# Mutating a minibinder against cyanophycinase

The target was cyanophycinase: MSENTKGKLVIIGGAEDKEGKCEILRKVVHLSGKENSRIVVMTTATERPEEVGSLYKKIFKRLGVKTVDIVNINARAEASNEEYTQLINEATCIFFTGGDQLRITSLLGGTDIYKSLHDAYQRGALIVGTSAGASAMSSNMIVEGSNDDAAKLCTLNMAPGLSLLNEVIIDQHFAQRGRIGRLMSAVAQNPHMLGVGIDEDTAITVEGDNFYVIGSQSVTVVDGMCLSHTNVSELMPEEPLALTNVKLHILPKGYGFDLISREPKIIQKESTKEEEIQ

The starting minibinder was: SERERRERFARLYRRAVEESAYQFQLYIEPIREADDPEEIIWLLEMAFFMLYQMLKFARRAGGGDPEAIRLVLEAAQELWRAYQRFLRRLRRR

Backbone model:
């Protein structure tokens, strides 16, 4: 039985440009329906919901969105509020702010809001997450782990995410906080999972079984499916990690990735060339 | 020394068990006030996920760390009690 087309995701590595070109947020508005967008800003992750909610509302209004609502949930009991579920049911985009990703899943998981979110995604709504919100998009998310560029075993605390993108481990603020080491450790411990590190002011747009890179920096993909050897099960923390036959992809804007075949895509944009000339 | 290294390793993984136990509580505590069976099942599943992670870390702590074992057993008991309470609620419905 064929299911209807799922929605799209925009998964942002954090620190997206809010004042200059705003490439990522303009893409969010475009994918949300432009002037017909109905954006719900979820401030669940942040300890400053009024400040952060107002910021994104101003930005989206400035970018031409007429309908922007803020949903702030601080307790699980609030995640059954009929007004909030109605806003999500009518939304063309649900946008998760940064903060603490554990708050997103622990407050929303299994609730009416969680169900409405998944229904909206299946209906075709755009789901967006930045920073902590990005991490929460996957089925398994990193909650805690050391930042280190060196490939060393690190103690990773994982938690369930929102399960909008399965079999992928998302890491955010990736290059800027030196997180390649912990992503390699996560993949070594979970070699079936695809590691995806997203730099600041960079995002992936997920459509069906593919993603495409937008923004100013890079996305790092760590694929351990063909891993031939690792010492991960024998290490103490901070000891050097051995990983052999791991595929690494570095994908900037204009590149994509097939999540099923695990093959990179090189995207030639003929319409982009015409726009640049003109 | 080798013994000293094992003790540091055990302490680090014990802290990982403690963090997972904190996360376990985030899923187990709301079950007391939840009425929706689908929500309760989701919470139980997530609590089990955290218990499994605690077990993995406890094994890496050397498998004999008394504090890590205690935390695992306490979480397992809480999960069992929450499951039993859930079953009783279903029968009343």
């Amino acid at each position: 039985m064929s299911e209807n087309t799922k929605g799209k995701l925009v998964i942002i590595g954090g620190a997206e440009d809010k004042e200059g070109k705003c490439e990522i947020l303009r893409k969010v508005v475009h994918l949300s329906g432009k002037e017909n967008s109905r954006i719900v800003v979820m401030t669940t992750a942040t300890e400053r919901p009024e400040e952060v909610g107002s910021l994104y509302k101003k930005i989206f209004k400035r970018l031409g969105v007429k309908t922007v609502d803020i949903v702030n949930i601080n307790a699980r009991a609030e995640a059954s509020n009929e007004e909030y579920t109605q806003l999500i049911n009518e939304a063309t985009c649900i946008f998760f702010t940064g903060g603490d990703q554990l708050r997103i899943t622990s407050l929303l998981g299994g609730t009416d809001i969680y169900k409405s979110l998944h229904d909206a995604y299946q209906r075709g709504a755009l789901i967006v997450g930045t920073s902590a919100g990005a991490s929460a998009m996957s089925s398994n998310m990193i909650v805690e782990g050391s930042n280190d560029d060196a490939a060393k075993l690190c103690t990773l605390n994982m938690a369930p995410g929102l399960s909008l993108l399965n079999e992928v481990i998302i890491d955010q603020h990736f290059a800027q906080r030196g997180r390649i080491g912990r992503l390699m450790s996560a993949v070594a411990q979970n070699p079936h999972m695809l590691g995806v590190g997203i730099d600041e002011d960079t995002a992936i747009t997920v459509e069906g079984d593919n993603f495409y890179v937008i923004g100013s920096q890079s996305v790092t993909v760590v694929d351990g499916m063909c891993l031939s050897h690792t010492n991960v099960s024998e290490l103490m923390p901070e000891e050097p990690l051995a990983l052999t036959n791991v595929k690494l992809h570095i994908l900037p804007k204009g590149y994509g990735f097939d999540l099923i075949s695990r093959e990179p895509k090189i995207i030639q944009k003929e319409s982009t060339k015409e726009e640049e000339i003109q | 020394s080798e013994r000293e290294r094992r003790e540091r390793f055990a302490r680090l993984y014990r802290r990982a068990v403690e963090e997972s136990a904190y996360q376990f509580q985030l899923y187990i505590e709301p079950i007391r006030e939840a009425d929706d069976p689908e929500e309760i099942i989701w919470l139980l599943e997530m609590a089990f996920f955290m218990l499994y992670q605690m077990l993995k870390f406890a094994r890496r702590a050397g498998g004999g760390d008394p504090e890590a074992i205690r935390l695992v057993l306490e979480a397992a008991q809480e999960l069992w009690r929450a499951y039993q309470r859930f079953l009783r609620r279903l029968r009343r419905r």

All structures and binding effects here are model predictions, and experiments might show something different.

## The middle of helix 1

The first variant carried Q23->I, at a binder glutamine that rested against the target's L102. Predicted affinity was much higher, and this became the parent sequence. Isoleucine kept the L102 contact, while the binder's M50 gained packing on the target's A159 and its L12 eased away from the target's P237. The branched side chain may fit beside L102 better than glutamine did, though these small shifts hardly explain so large a gain.

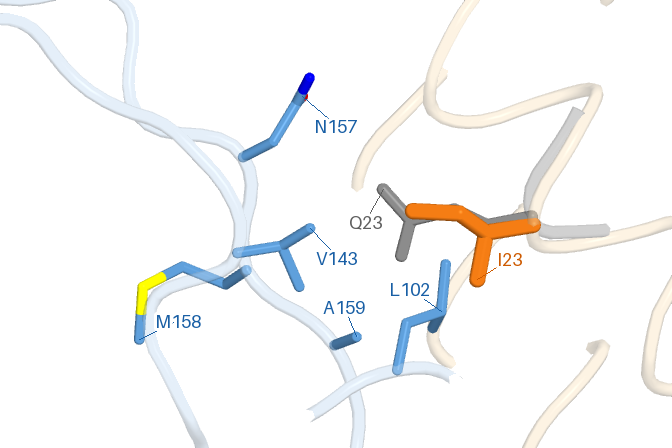
Q23->I near target residues L102, V143 and A159, with the old side chain in gray, the new one in orange and the target's residues in blue. Dashes in these pictures mark polar contacts in a single prediction; the description keeps to bonds found in a majority of the models.

Next came L26->K in helix 1 with E39->N in helix 2. L26 had lain against the target's L102 and S106, while E39 formed a salt bridge with the target's R76 and touched its G110. The variant ranked far worse and was dropped. It could not be placed reliably on the target, so there were no new contacts to read. Putting a charge into a packed site and removing a salt bridge are both plausible causes.

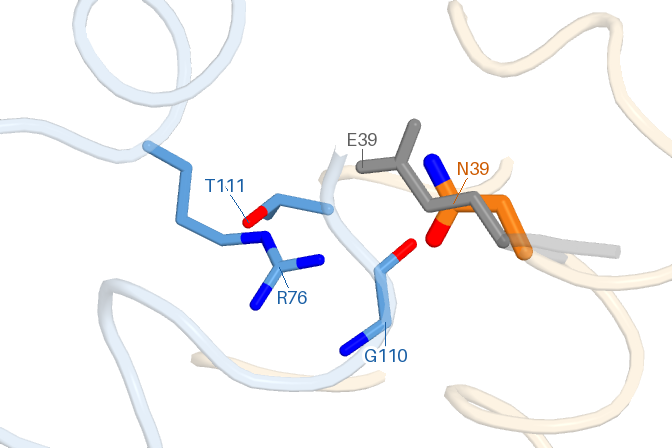
E39->N beside the target's R76, G110 and T111.

I23->A and L26->V shortened two binder side chains that met the target's L102, with L26 also reaching its S106. The modelled interface deteriorated sharply, and the parent sequence stayed. No dependable binding arrangement emerged. The smaller residues may have left L102 poorly covered, but their effects cannot be separated.

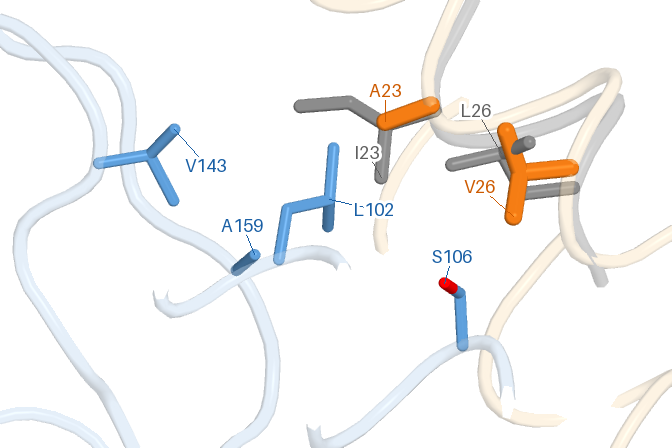
I23->A and L26->V with the target's L102, S106, V143 and A159.

## The ends of the interface and the R76 patch

Another variant combined F9->L, early in helix 1, with D36->W in the loop after that helix. F9 had leaned on the target's M236 and P237. D36 sat near the target's like-charged D112, but also formed a salt bridge with its K115. This design was expected to be a much weaker binder and was discarded. Its position on the target was uncertain. Trading a salt bridge for a bulky ring in a loop may have been costly, although F9->L could have contributed.

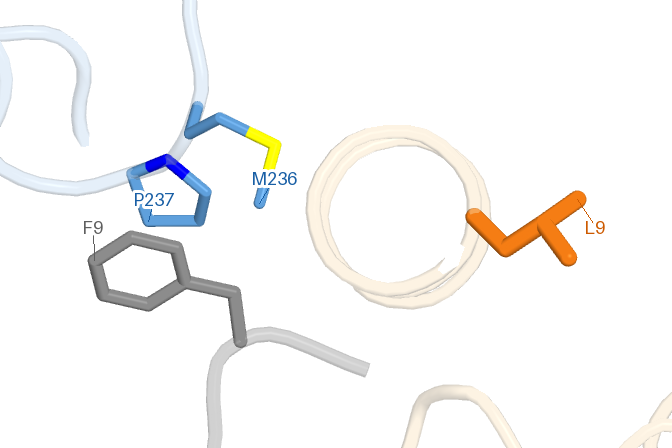
F9->L by the target's M236 and P237, with the variant overlaid on the parent's pose.

L43->D changed a helix 2 leucine that only grazed the target's R76. Predicted affinity was far lower, so leucine stayed. An acid near arginine might suggest a new salt bridge, but no trustworthy complex was predicted. Aspartate is short and a poor helix former, and the leucine may have been supporting the binder's own fold.

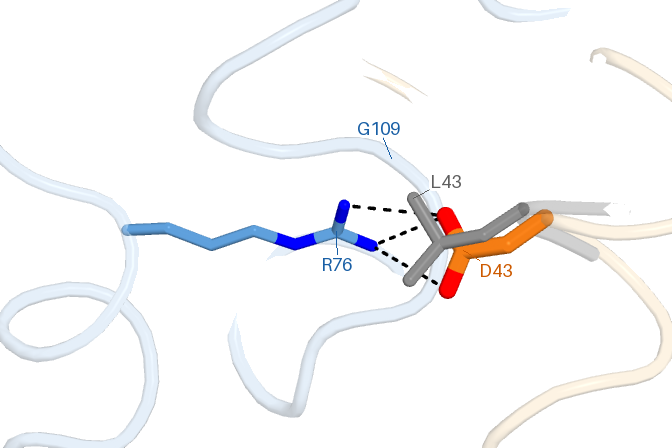
L43->D near the target's R76 and G109.

## Helix 1 along the target's T155 to P160

A16->H enlarged a helix 1 alanine that had only brushed the target's N157. The variant ranked about the same and was not adopted. Histidine lay against the target's T155 and hydrogen-bonded to it, and the binder's L12 regained packing on the target's P237. However, the binder's Q53 lost its packing and hydrogen bond with the target's M158, so gains and losses may have cancelled.

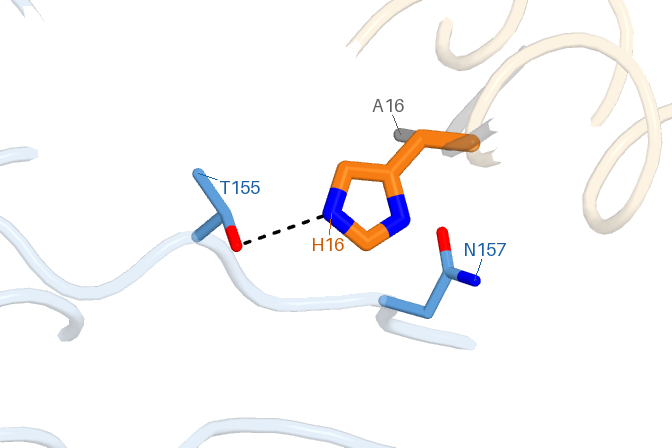
A16->H beside the target's T155 and N157.

I23->L was then paired with Y27->K. The binder's I23 had touched the target's L102, while Y27 hydrogen-bonded to the target's T105 and rested on its S106 and P160. The pair ranked much worse and was set aside. With no credible pose to inspect, the likelier explanation is the more drastic mutation: a flexible, charged lysine cannot supply tyrosine's broad ring. Leucine's different branching may also have mattered.

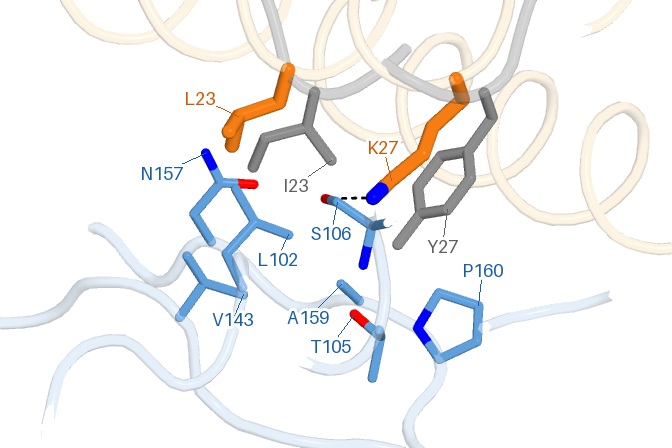
I23->L and Y27->K among target residues including L102, T105, S106 and P160.

## The charged rim and the packed center

R5->K altered a helix 1 arginine that formed a salt bridge with the target's E239, and the accompanying M50->Y replaced a helix 2 methionine lying on the target's A159. Predicted affinity fell steeply, and neither mutation was kept. The binder had no well-defined placement. Since lysine preserves the positive charge, suspicion falls more on the rigid tyrosine, which may not fit where methionine did.

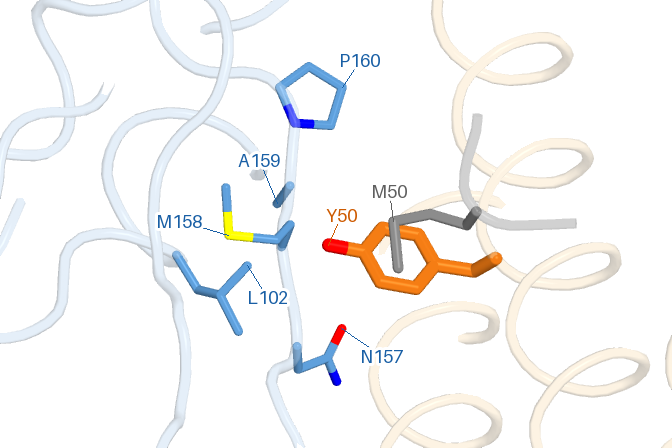
M50->Y with the target's L102 and N157 through P160.

The next variant joined L26->T to E38->W. The binder's L26 had covered the target's L102 and S106, and E38, early in helix 2, lay along the target's K115 in a salt bridge. The modelled interface deteriorated badly, leaving the parent sequence unchanged. No reliable contacts could be assigned. Threonine offers less nonpolar surface than leucine, and tryptophan cannot form a salt bridge, so either mutation could have been responsible.

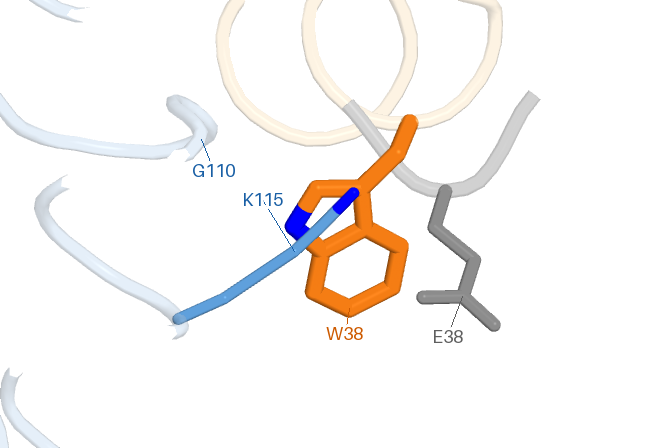
E38->W next to the target's G110 and K115.

## Around the target's P237, P160 and L102

L12->Y and M46->A enlarged one binder side chain and trimmed another. L12 in helix 1 had made only glancing contact with the target's P237, while M46 in helix 2 sat on its P160. This variant was expected to be a much stronger binder and became the parent sequence, retaining Q23->I.

Y12 pressed against the target's T155 and P237, and A46 still touched P160. The binder's W42 now reached P160 too, and its R5 met the target's M236. In exchange, the binder's Y13 lost its packing on T155, and Q53 lost its hold on the target's M158. Aromatic rings stack well on proline, and alanine may have made room for W42, but neither mutation was tried alone.

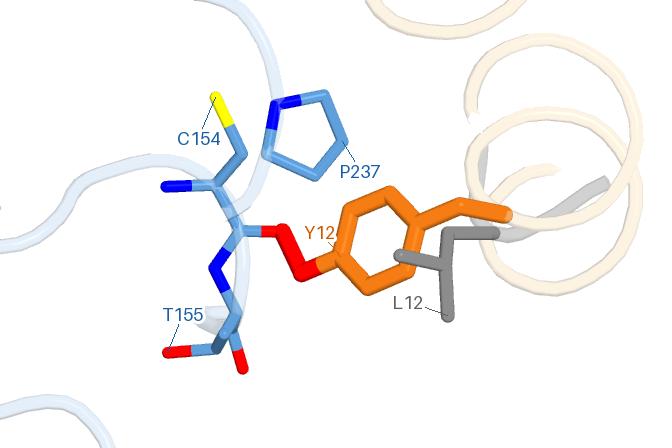
L12->Y beside the target's C154, T155 and P237.

F9->A and I23->E followed, changing the binder ring on the target's M236 and P237 and the isoleucine on its L102. Predicted affinity was essentially unchanged, and the parent sequence was retained. A9 still touched both partners, while E23 kept the L102 contact and hydrogen-bonded to the target's N157. The binder's S20 lost its own bond to N157, and Q53 recovered its contacts with the target's M158. Position 23 apparently did not have to be hydrophobic in this setting, perhaps because glutamate could pack with its stem and bond with its tip.

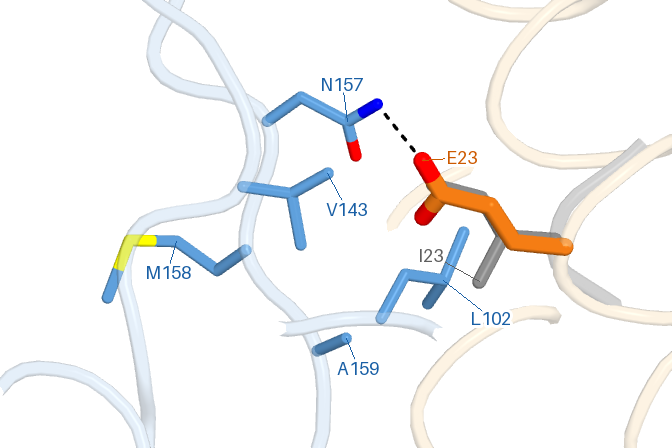
I23->E near the target's L102, V143 and N157 through A159.

## The strands carrying the target's M158 and E144

In helix 2, M50->E was combined with Q53->K. M50 had rested on the target's A159, and Q53 lightly touched its N157 and M158. The variant ranked far worse and was rejected. K53 hydrogen-bonded to the backbone of M158, but E50 only skimmed M158 and A159. The binder also lost W42's hydrogen bond to the target's Y114, along with the packing of A46 and F49 on the target's P160 and N140, respectively. A charge at this nonpolar spot may have unsettled the helix's whole contact face.

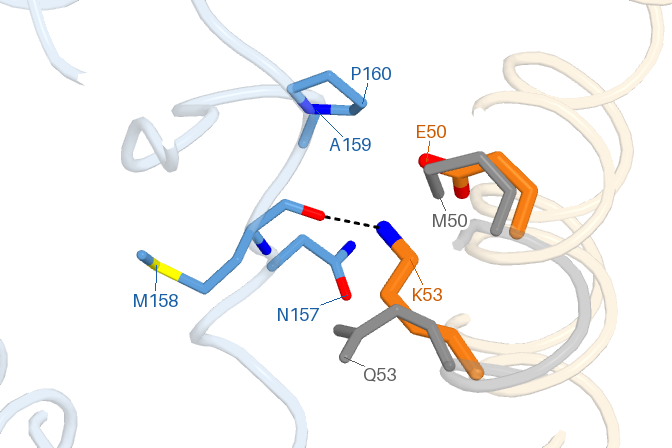
M50->E and Q53->K along the target's N157 through P160.

Q53->E alone changed that same binder glutamine at the fringe of the target's N157 and M158. The modelled interface held about level, and the mutation was not carried forward. E53 made faint contact with the target's L156 and M158. The binder's R5 lost packing on the target's M236, as did W42 and A46 on its P160. This tolerance suggests that M50->E was the greater problem in the previous variant, although lysine at 53 was never isolated.

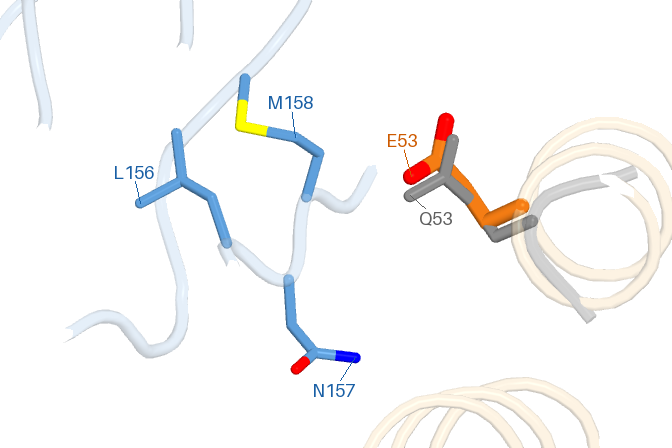
Q53->E beside the target's L156, N157 and M158.

A16->K and E19->K placed lysines at two helix 1 positions that had scarcely reached the target's N157. Predicted affinity was higher, and both entered the parent sequence. K16 hydrogen-bonded to the backbone of the target's T155, and its own backbone bonded to N157. K19 settled against the target's E144 and N157. The binder's Y13 also gained packing and a hydrogen bond with T155, and I23 reached the target's V143. In the starting design E19 had sat near the like-charged E144, so reversing its charge plausibly helped, though the credit belongs to the pair.

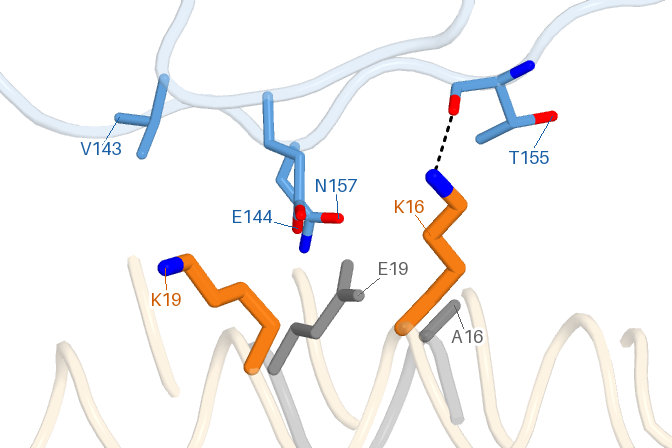
A16->K and E19->K with the target's V143, E144, T155 and N157.

## What this target wants from a binder

The best design carried L12->Y, A16->K, E19->K, Q23->I and M46->A. It ranked far better than the start, and its interface was predicted with confidence.

Its sequence was: SERERRERFARYYRRKVEKSAYIFQLYIEPIREADDPEEIIWLLEAAFFMLYQMLKFARRAGGGDPEAIRLVLEAAQELWRAYQRFLRRLRRR

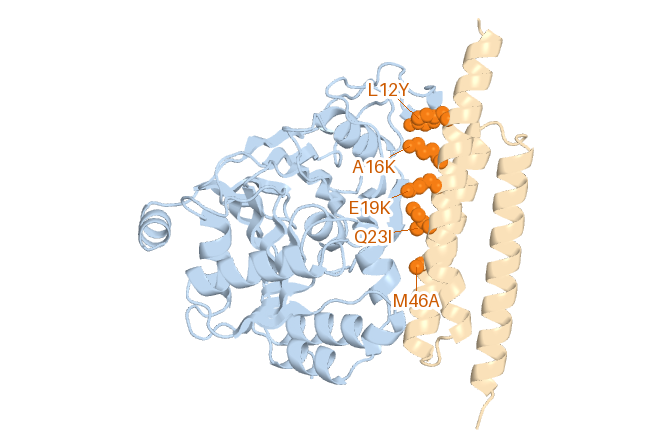
The final complex, with the target in pale blue, the binder in pale orange and side chains that differ from the start as orange spheres.

The predictions favored a closely packed center. On binder helix 1, that meant isoleucine at 23, leucine at 26 and tyrosine at 27, covering the target's L102, T105 and S106. On helix 2, tryptophan at 42, a small residue at 46, phenylalanine at 49 and methionine at 50 gathered around the target's A159 and P160, though W42 and F49 were never varied. Toward the target's P237, T155 and E144, the favored binder residues were tyrosine at 12 and lysines at 16 and 19. The best design also kept acids at 36, 38 and 39 opposite the target's K115 and R76.

There was some freedom in the binder: histidine at 16, glutamate at 53, and alanine at 9 together with glutamate at 23 made little predicted difference. The clearest thing to avoid was aspartate in place of L43. The predictions also disfavored every variant that replaced the binder's L26, Y27, M50 or one of those salt-bridging acids, although each such variant carried a second mutation that may share the blame.